The starting design was a 122-residue nanobody (VHH) modelled against the UPF0058 protein MTH_224 of Methanothermobacter thermautotrophicus. Binding was never measured; all structures and outcomes here were computed predictions.

Target: MYKDEMIQLHQFLVYVLKYLENGYDIKDECEEYFSLNISPHHIHRTKAEHKYAIFVLSSAISEILARKEGNNLPPNVVNGLSELARRSRKEVVKMEARLEAK

Starting design: DVQLVESGGGLVQAGGSLRLSCAASGFTFSDYTMYWGRQAPGKGREWVSGIDSYVGLTAYASSVKGRFTISRDNAKNTLYLQMNNLKPEDTALYYCARPEVIRPGPGGSYYWGQGTQVTVSS

Structure prediction before any mutation:
């Protein structure tokens, strides 16, 4: 996936979360995403950073939906997104370590 | 140099209102998620509210939701907290915070100001 395509997906997910904000207290699910300070308009952030933000955001959205909706979101979808966020975090941390070593 | 300077605190009676301001300098304010936190005497820091840098997405601690409103004015490099229906338990040192860019994930470090005192009398 190209970086500009990832940024478009990232934008979409932020607007989904903005829609959900109107009906819910989203603080607990969104705390990690806020702490990243990786947003779609940060076009200078790396592809790995935007990928990480996408999975953190997707995980948060899935937890909100699983809590509120009348059709149960399968636990493996929620858990799978959480695992993808963890894997993506490791990639970002690894890349930061390489940059600091230089 | 990152600087965050809070103002607008004071003494107010229960049920009253205050508006806090945080003047930011030394960084591109519009690029950063911003937070308000507070610390009551003898207690640890409590996260109060946050606002993102992209679409104005907000989140609040359950103890303040419906009473406090976070906002920002990127043209003035200023973060705000409108506090309504104040209670004695809201008495605390209030500070704004900005996350560190290089520490993704939970438990990241923050830059934060010296704070402004809010005292709510019964």
């Amino acid at each position: 996936m190209y970086k500009d395509e990832m940024i478009q997906l990232h934008q979409f997910l932020v607007y989904v979360l903005k829609y959900l904000e109107n009906g819910y207290d989203i603080k607990d699910e969104c705390e990690e995403y806020f702490s990243l300070n990786i947003s779609p308009h940060h076009i200078h952030r790396t592809k790995a950073e935007h990928k990480y933000a996408i999975f953190v955001l997707s995980s948060a959205i899935s937890e909100i939906l699983a809590r509120k909706e009348g059709n149960n979101l399968p636990p493996n979808v929620v858990n799978g997104l959480s695992e993808l966020a963890r894997r993506s975090r490791k990639e970002v941390v690894k890349m930061e370590a390489r940059l600091e070593a230089k | 140099d990152v600087q965050l300077v809070e103002s607008g605190g004071g003494l107010v009676q229960a049920g009253g209102s205050l508006r806090l301001s945080c003047a930011a300098s030394g960084f591109t304010f519009s690029d950063y998620t911003m937070y308000w936190g507070r610390q009551a005497p003898g207690k640890g820091r409590e996260w109060v509210s946050g606002i993102d840098s992209y679409v104005g997405l907000t989140a609040y601690a359950s103890s303040v939701k419906g009473r406090f409103t976070i906002s920002r004015d990127n043209a003035k490099n200023t973060l705000y907290l409108q506090m309504n229906n104040l209670k004695p338990e809201d008495t605390a040192l209030y500070y704004c915070a900005r996350p560190e860019v290089i520490r993704p994930g939970p438990g990241g470090s923050y830059y934060w100001g010296q704070g402004t005192q809010v005292t709510v009398s019964s």

Residues are numbered sequentially along each chain, not by an antibody scheme. The binder's second loop, CDR2, lay against a target helix. Its Tyr54 hydrogen-bonded to target Gln11, its Thr58 to target Glu21, and its Leu57 nestled among target Leu17, Lys18, Glu21 and Phe34. CDR1 met target Phe34, Asn37 and His42, while the tip of CDR3 reached target Tyr52 and Glu96. Each variant was built on the best design so far, called the working design.

## Variant 1

Judged against the starting design, D31L, L57Y, T58N and P104Y together conferred greatly diminished predicted binding. No reliable pose emerged, so the new contacts could not be read. Disturbing the packing of binder Leu57 or the bonds from Thr58 to target Glu21 may have contributed. The starting design was retained.

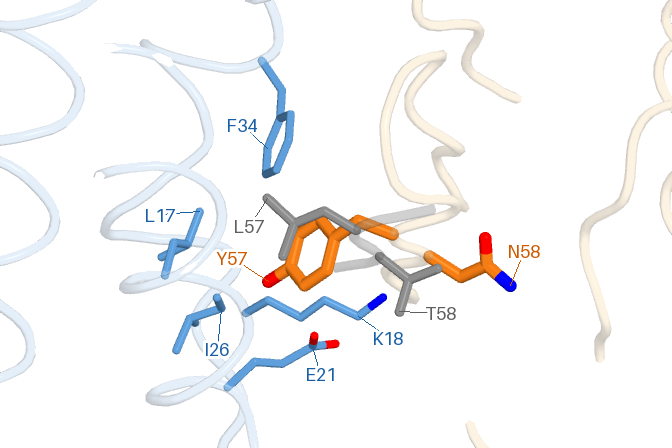
L57Y and T58N with target Leu17, Lys18, Glu21, Ile26 and Phe34 (old side chains gray, new ones orange, target residues blue). These views use one predicted model apiece and draw its polar contacts as dashes; only those that persist from model to model count as bonds in the text.

## Variant 2

Next, G50M was examined, and it enhanced predicted binding. Gly50 in CDR2 had only grazed target Phe34, whereas methionine packed against it. Binder Asp52 also gained contact with Phe34, while Tyr35 and Ala59 lost theirs. In this setting, covering the aromatic ring with a nonpolar side chain probably helped. This became the working design.

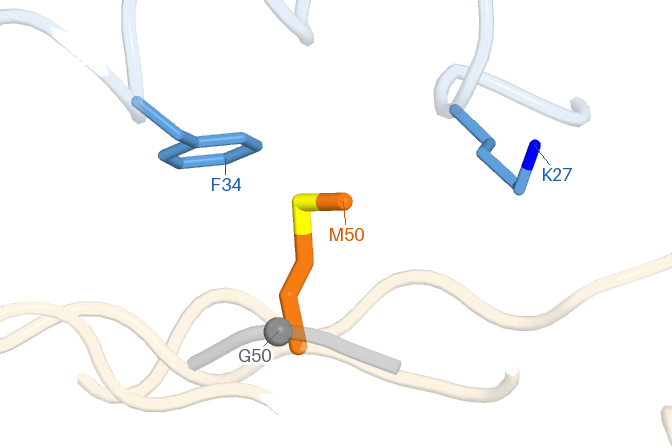
G50M with target Lys27 and Phe34.

## Variant 3

Carrying Y32L, Y35N, M50V and G105Y, the binder was essentially unchanged in predicted binding. Binder Val50 still met target Phe34, and Tyr105 in CDR3 lay against target Tyr52, Arg89 and Val93 and hydrogen-bonded to Glu96. However, binder Leu32 scarcely reached target Asn37, and Asn35 lost the bond to target Ser35. Gains and losses may have cancelled, and none of the substitutions was kept.

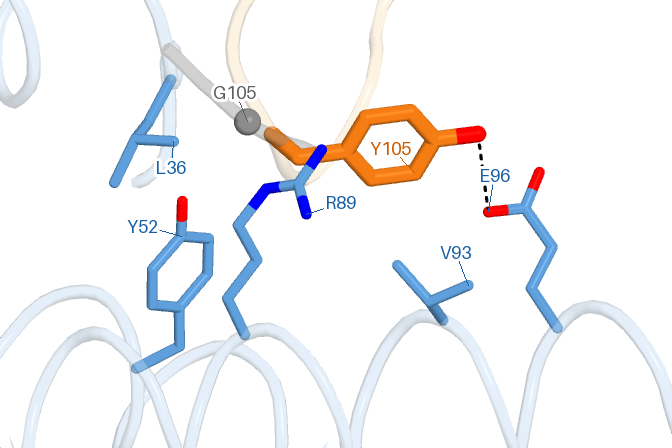
G105Y with target Leu36, Tyr52, Arg89, Val93 and Glu96.

## Variant 4

With D31Q, G56T, L57N and V101N, modelled binding deteriorated sharply, and the pose changed. Of the leucine's four target partners, binder Asn57 kept only Phe34, and Gln31 lost the backbone bonds to target Asn37 and His42. A polar amide plausibly suited the leucine's site poorly, though its effect was not isolated. The set was discarded.

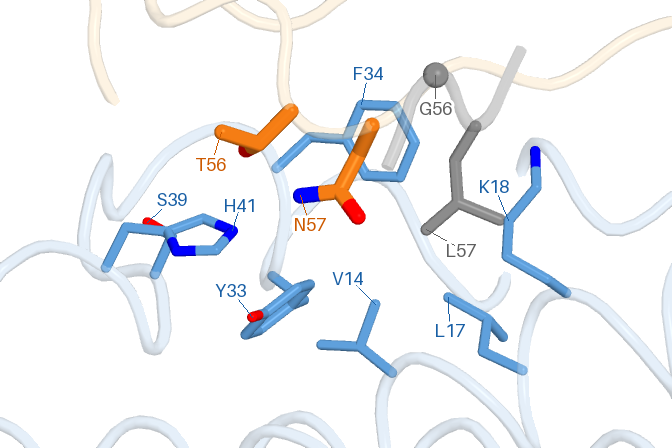
L57N and G56T with target residues including Leu17, Lys18, Phe34 and Ser39.

## Variant 5

The T58Y variant's affinity was estimated to be close to that of the working design. In CDR2, threonine had bonded to target Glu21 through both backbone and side chain. The larger tyrosine instead bonded to target Asn22, touched Gly23 and paired backbones with Tyr24. This looked like an even trade, and Thr58 stayed.

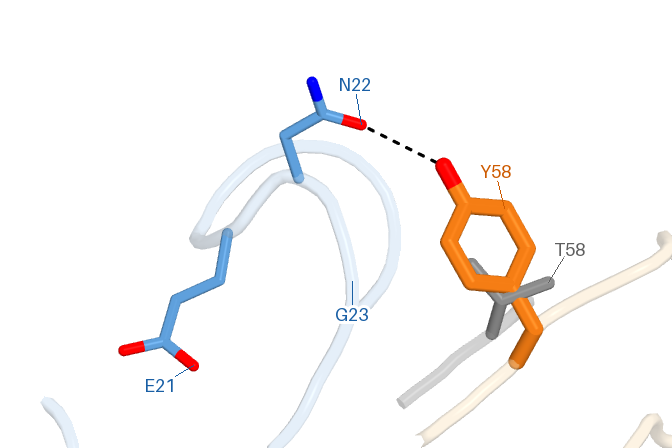
T58Y with target Glu21, Asn22 and Gly23.

## Variant 6

Under M50L, the interface was predicted to become neither stronger nor weaker. The pose shifted, but leucine rested on target Phe34 as methionine had, suggesting that this contact accepted more than one nonpolar shape. Met50 remained.

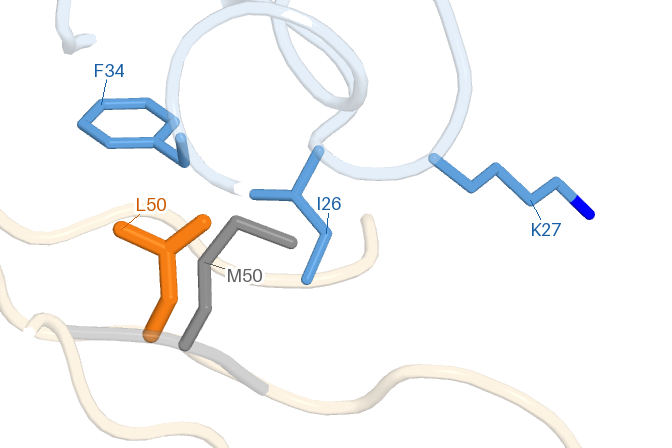
M50L with target Ile26, Lys27 and Phe34.

## Variant 7

Judged against the working design, S53D conferred no clear change in predicted binding. Ser53 in CDR2 had made a backbone bond to target His41, whereas aspartate hydrogen-bonded to target Ser39, His41 and His42. The cost of stripping water from a carboxylate, or the lost bond from binder Tyr35 to target Ser35, may have offset this. The variant was set aside.

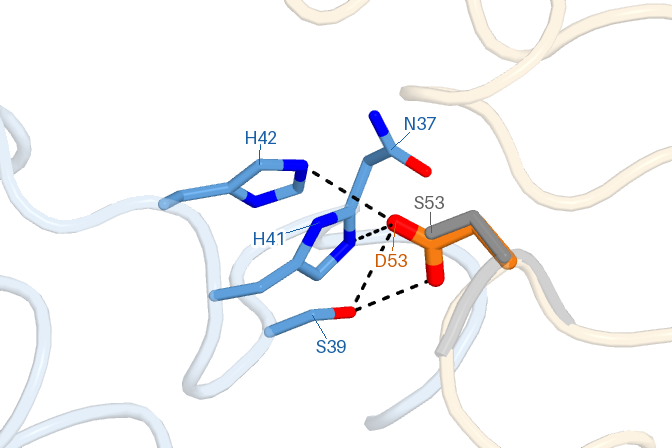
S53D with target Asn37, Ser39, His41 and His42.

## Variant 8

Here S30K, D31E, M50G and S53D were examined, and they diminished predicted binding. Binder Asp53 again bonded to the target's histidine-bearing loop, Glu31 preserved the old contacts, and Lys30 remained peripheral. Gly50 gave up the packing on target Phe34, a plausible but unisolated cause in this combination. The working design stood.

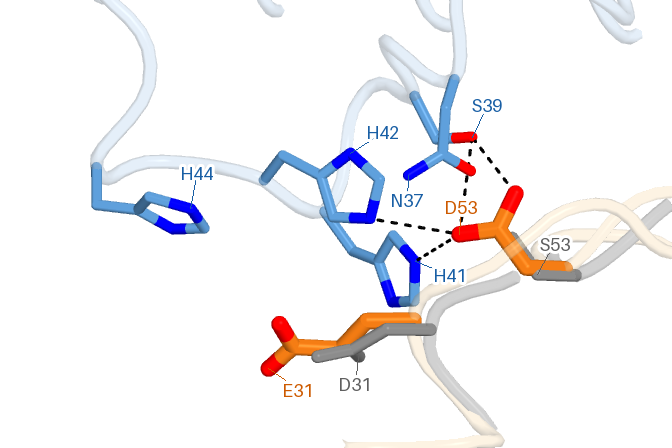
S53D and D31E with target Asn37, Ser39, His41, His42 and His44.

## Variant 9

Carrying Y54M, the binder was severely impaired in predicted binding. Methionine in this CDR2 position lay against target Gln11, Pro40 and His41, but lost the hydrogen bond to Gln11 and the packing on Val14. Tyrosine's rigid ring and hydroxyl apparently supplied what a flexible nonpolar chain could not. Tyr54 was kept.

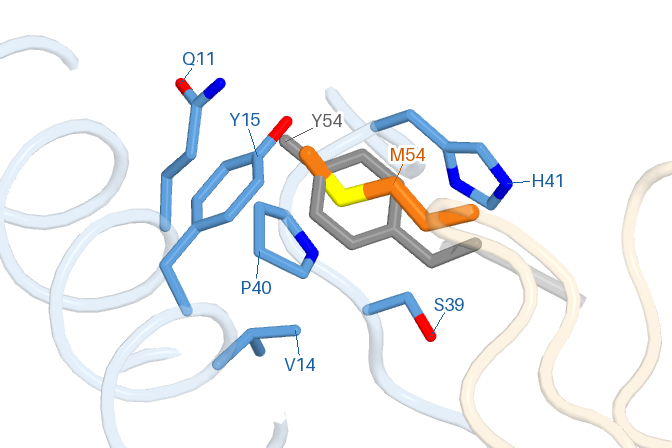
Y54M with target Gln11, Val14, Tyr15, Ser39, Pro40 and His41.

## Variant 10

With P106S, modelled binding held steady. Pro106 in CDR3 had leaned on target Glu32, and serine found no lasting partner. Binder Ile102 meanwhile settled against target Leu36, Asn37 and Ile38, so the loop may have compensated by rearranging. Proline was retained.

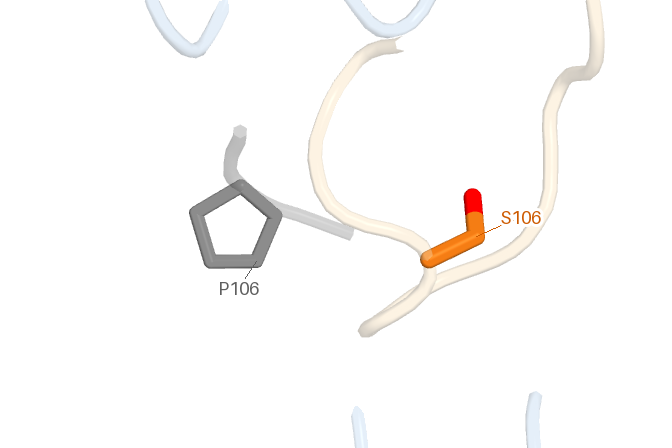
P106S, with the old binder overlaid on the new pose and no target residue near enough to draw.

## Variant 11

The G56D variant's affinity was estimated to be higher than that of the working design. Like glycine, the CDR2 aspartate only brushed target Lys18, while binder Ala59 regained packing on target Phe34. These contacts did not clearly explain the gain, although longer-range attraction to the lysine was possible. Asp56 joined Met50 in the working design.

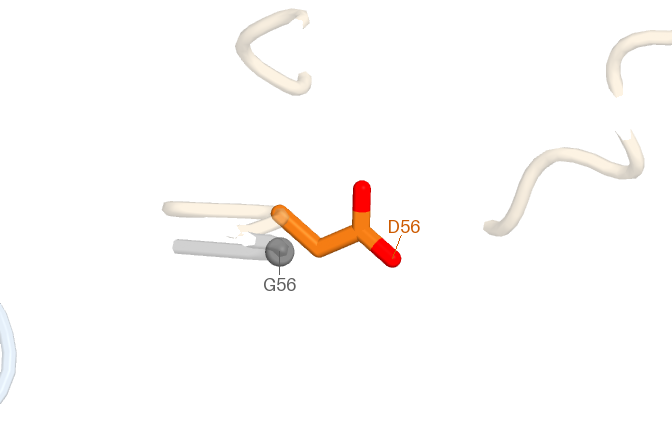
G56D, with no target residue near enough to draw.

## Variant 12

Under D31E, T33S, M50G and S53D, the interface was predicted to become stronger. Binder Asp53 bonded to target Ser39, His41 and His42, Ser33 gained a bond to the backbone of target Phe34, and Glu31 made backbone bonds to target Asn37 and His42. Gly50 largely lost touch with Phe34, but the binder's framework Trp47 now packed against that ring and against target Lys27 and Glu31.

Three of these substitutions had fared worse in variant 8, which had Lys30 and lacked Ser33 and Asp56, so their value seemed to depend on context. All four entered the working design.

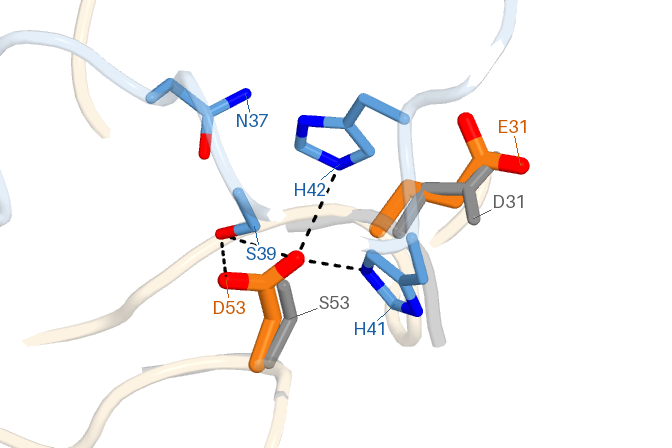
S53D and D31E with target Asn37, Ser39, His41 and His42.

## Variant 13

Judged against the new working design, G105D conferred diminished predicted binding. Glycine in CDR3 had hardly touched target Arg89, whereas aspartate formed a salt bridge with it. An exposed ion pair often yields little, and this one may not have repaid losses elsewhere, including binder Trp47 on target Phe34. Gly105 stayed.

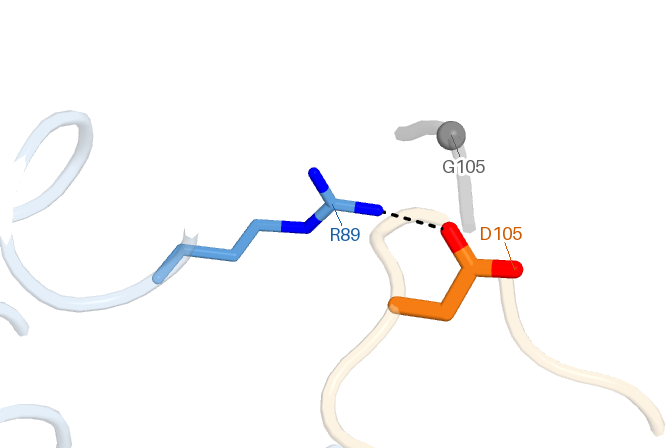
G105D with target Arg89, the old binder overlaid on the new pose.

## Variant 14

When I51T was examined, predicted binding was largely unaffected. Both isoleucine and threonine at this CDR2 position only skimmed target Phe34, so the added polarity probably mattered little to the interface. Ile51 was retained.

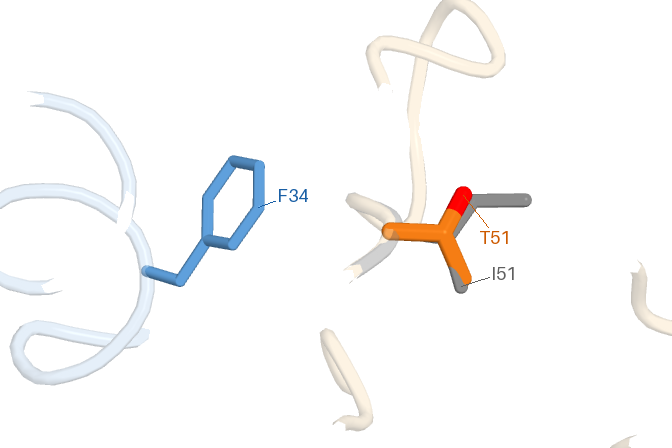
I51T with target Phe34.

## Variant 15

Carrying S30Y, Y32Q, L57Q and T58D, the binder was greatly impaired in predicted binding and sat differently. Binder Gln57 left the leucine's site for target Asn37, and Asp58 exchanged target Glu21 for His42 and a salt bridge with Arg45. Lost nonpolar packing and repulsion from Glu21 were both plausible causes, but could not be separated. The set was dropped.

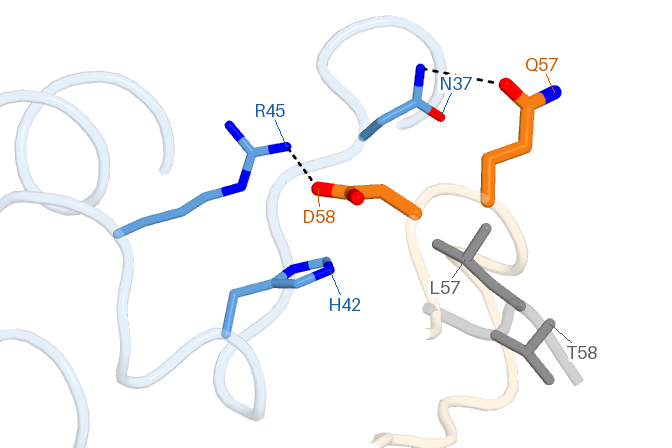
L57Q and T58D with target Asn37, His42 and Arg45, the old binder overlaid on the new pose.

## Variant 16

With E31Q, I51W, T58H and G108S, modelled binding deteriorated steeply. The binder could not be placed with confidence, leaving no contacts to explain the result. Of the replaced residues, Glu31 and Thr58 had made hydrogen bonds to the target, while Ile51 and Gly108 had been marginal. Nothing was carried forward.

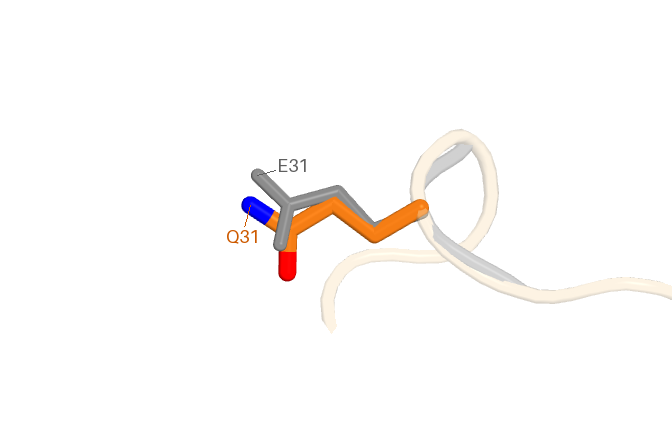
E31Q, with the old binder overlaid on the new pose and no target residue near enough to draw.

## Variant 17

The affinity of the variant with E31D, D53S, I102E and Y110A was estimated to be lower than that of the working design. Binder Ser53 bonded to target His41 but no longer to Ser39 or His42, and Ala110 lost the tyrosine's packing on target Ser35. Either loss might have mattered, whereas binder Asp31 kept its backbone bonds and Glu102 made little contact. The working design stood.

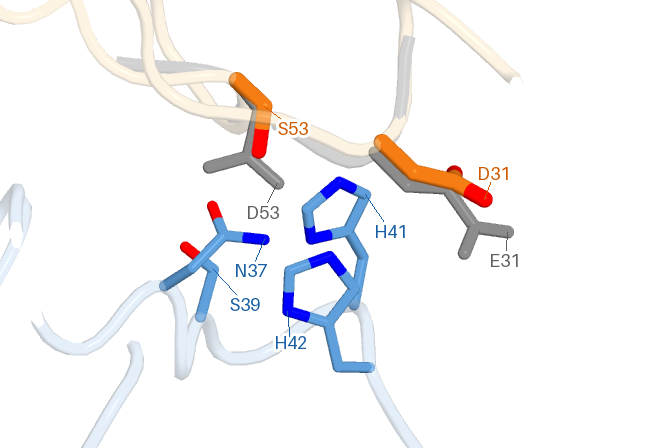
D53S and E31D with target Asn37, Ser39, His41 and His42.

## Variant 18

Under E31D, D56G, I102D and R103I, the interface was predicted to become much weaker. In CDR3, Asp102 gained a backbone bond to target Arg45 and Ile103 met target Glu96, but binder Ser33 and Trp47 lost their packing on target Phe34. Binder Gly56 kept the backbone bond to target Lys18 while giving up a possibly useful charge. No single cause was isolated, and the set was rejected.

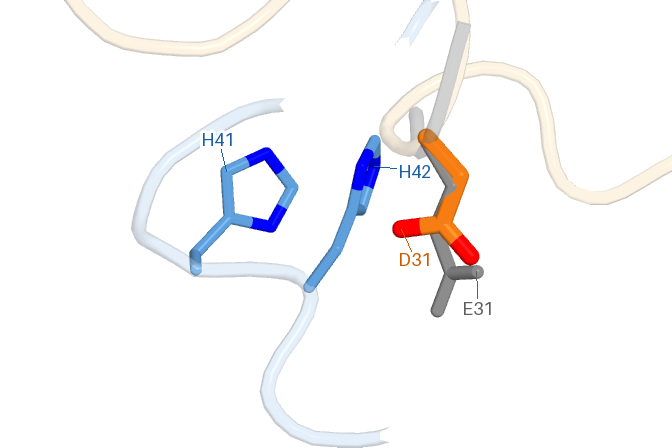
E31D with target His41 and His42.

## The final design

Variant 12 was the best overall, with far better predicted binding than the start and a confidently modelled interface. It carried D31E, T33S, S53D and G56D, position 50 having returned to glycine.

Final design: DVQLVESGGGLVQAGGSLRLSCAASGFTFSEYSMYWGRQAPGKGREWVSGIDDYVDLTAYASSVKGRFTISRDNAKNTLYLQMNNLKPEDTALYYCARPEVIRPGPGGSYYWGQGTQVTVSS

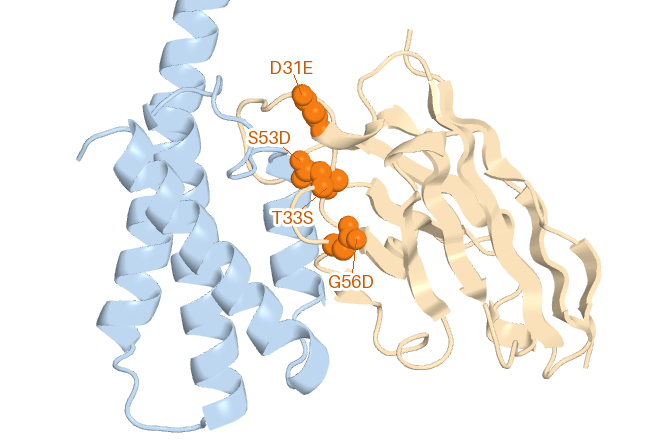
The final complex, with the target pale blue, the binder pale orange and side chains that differ from the start as orange spheres.

The predictions favored an interface centred on CDR2. The clearest requirement was tyrosine at binder position 54, spanning target Gln11, Val14, Pro40 and His41. They also favored nonpolar Leu57 beside target Leu17 and Phe34, although it was only ever replaced in combinations, and aspartate at 56 near target Lys18. Position 58 accepted threonine or tyrosine, both hydrogen-bonding to the target.

Target Phe34 appeared to want nonpolar cover, from either binder position 50 or Trp47. The target loop from Asn37 to His42 suited hydrogen-bonding partners, supplied by binder Asp53 and the backbones of Glu31 and Ser33, whose benefit appeared only in combination. The predictions argued against removing the ring at 54, placing polar amides at 57, or adding an acid at 105 for the sake of a salt bridge.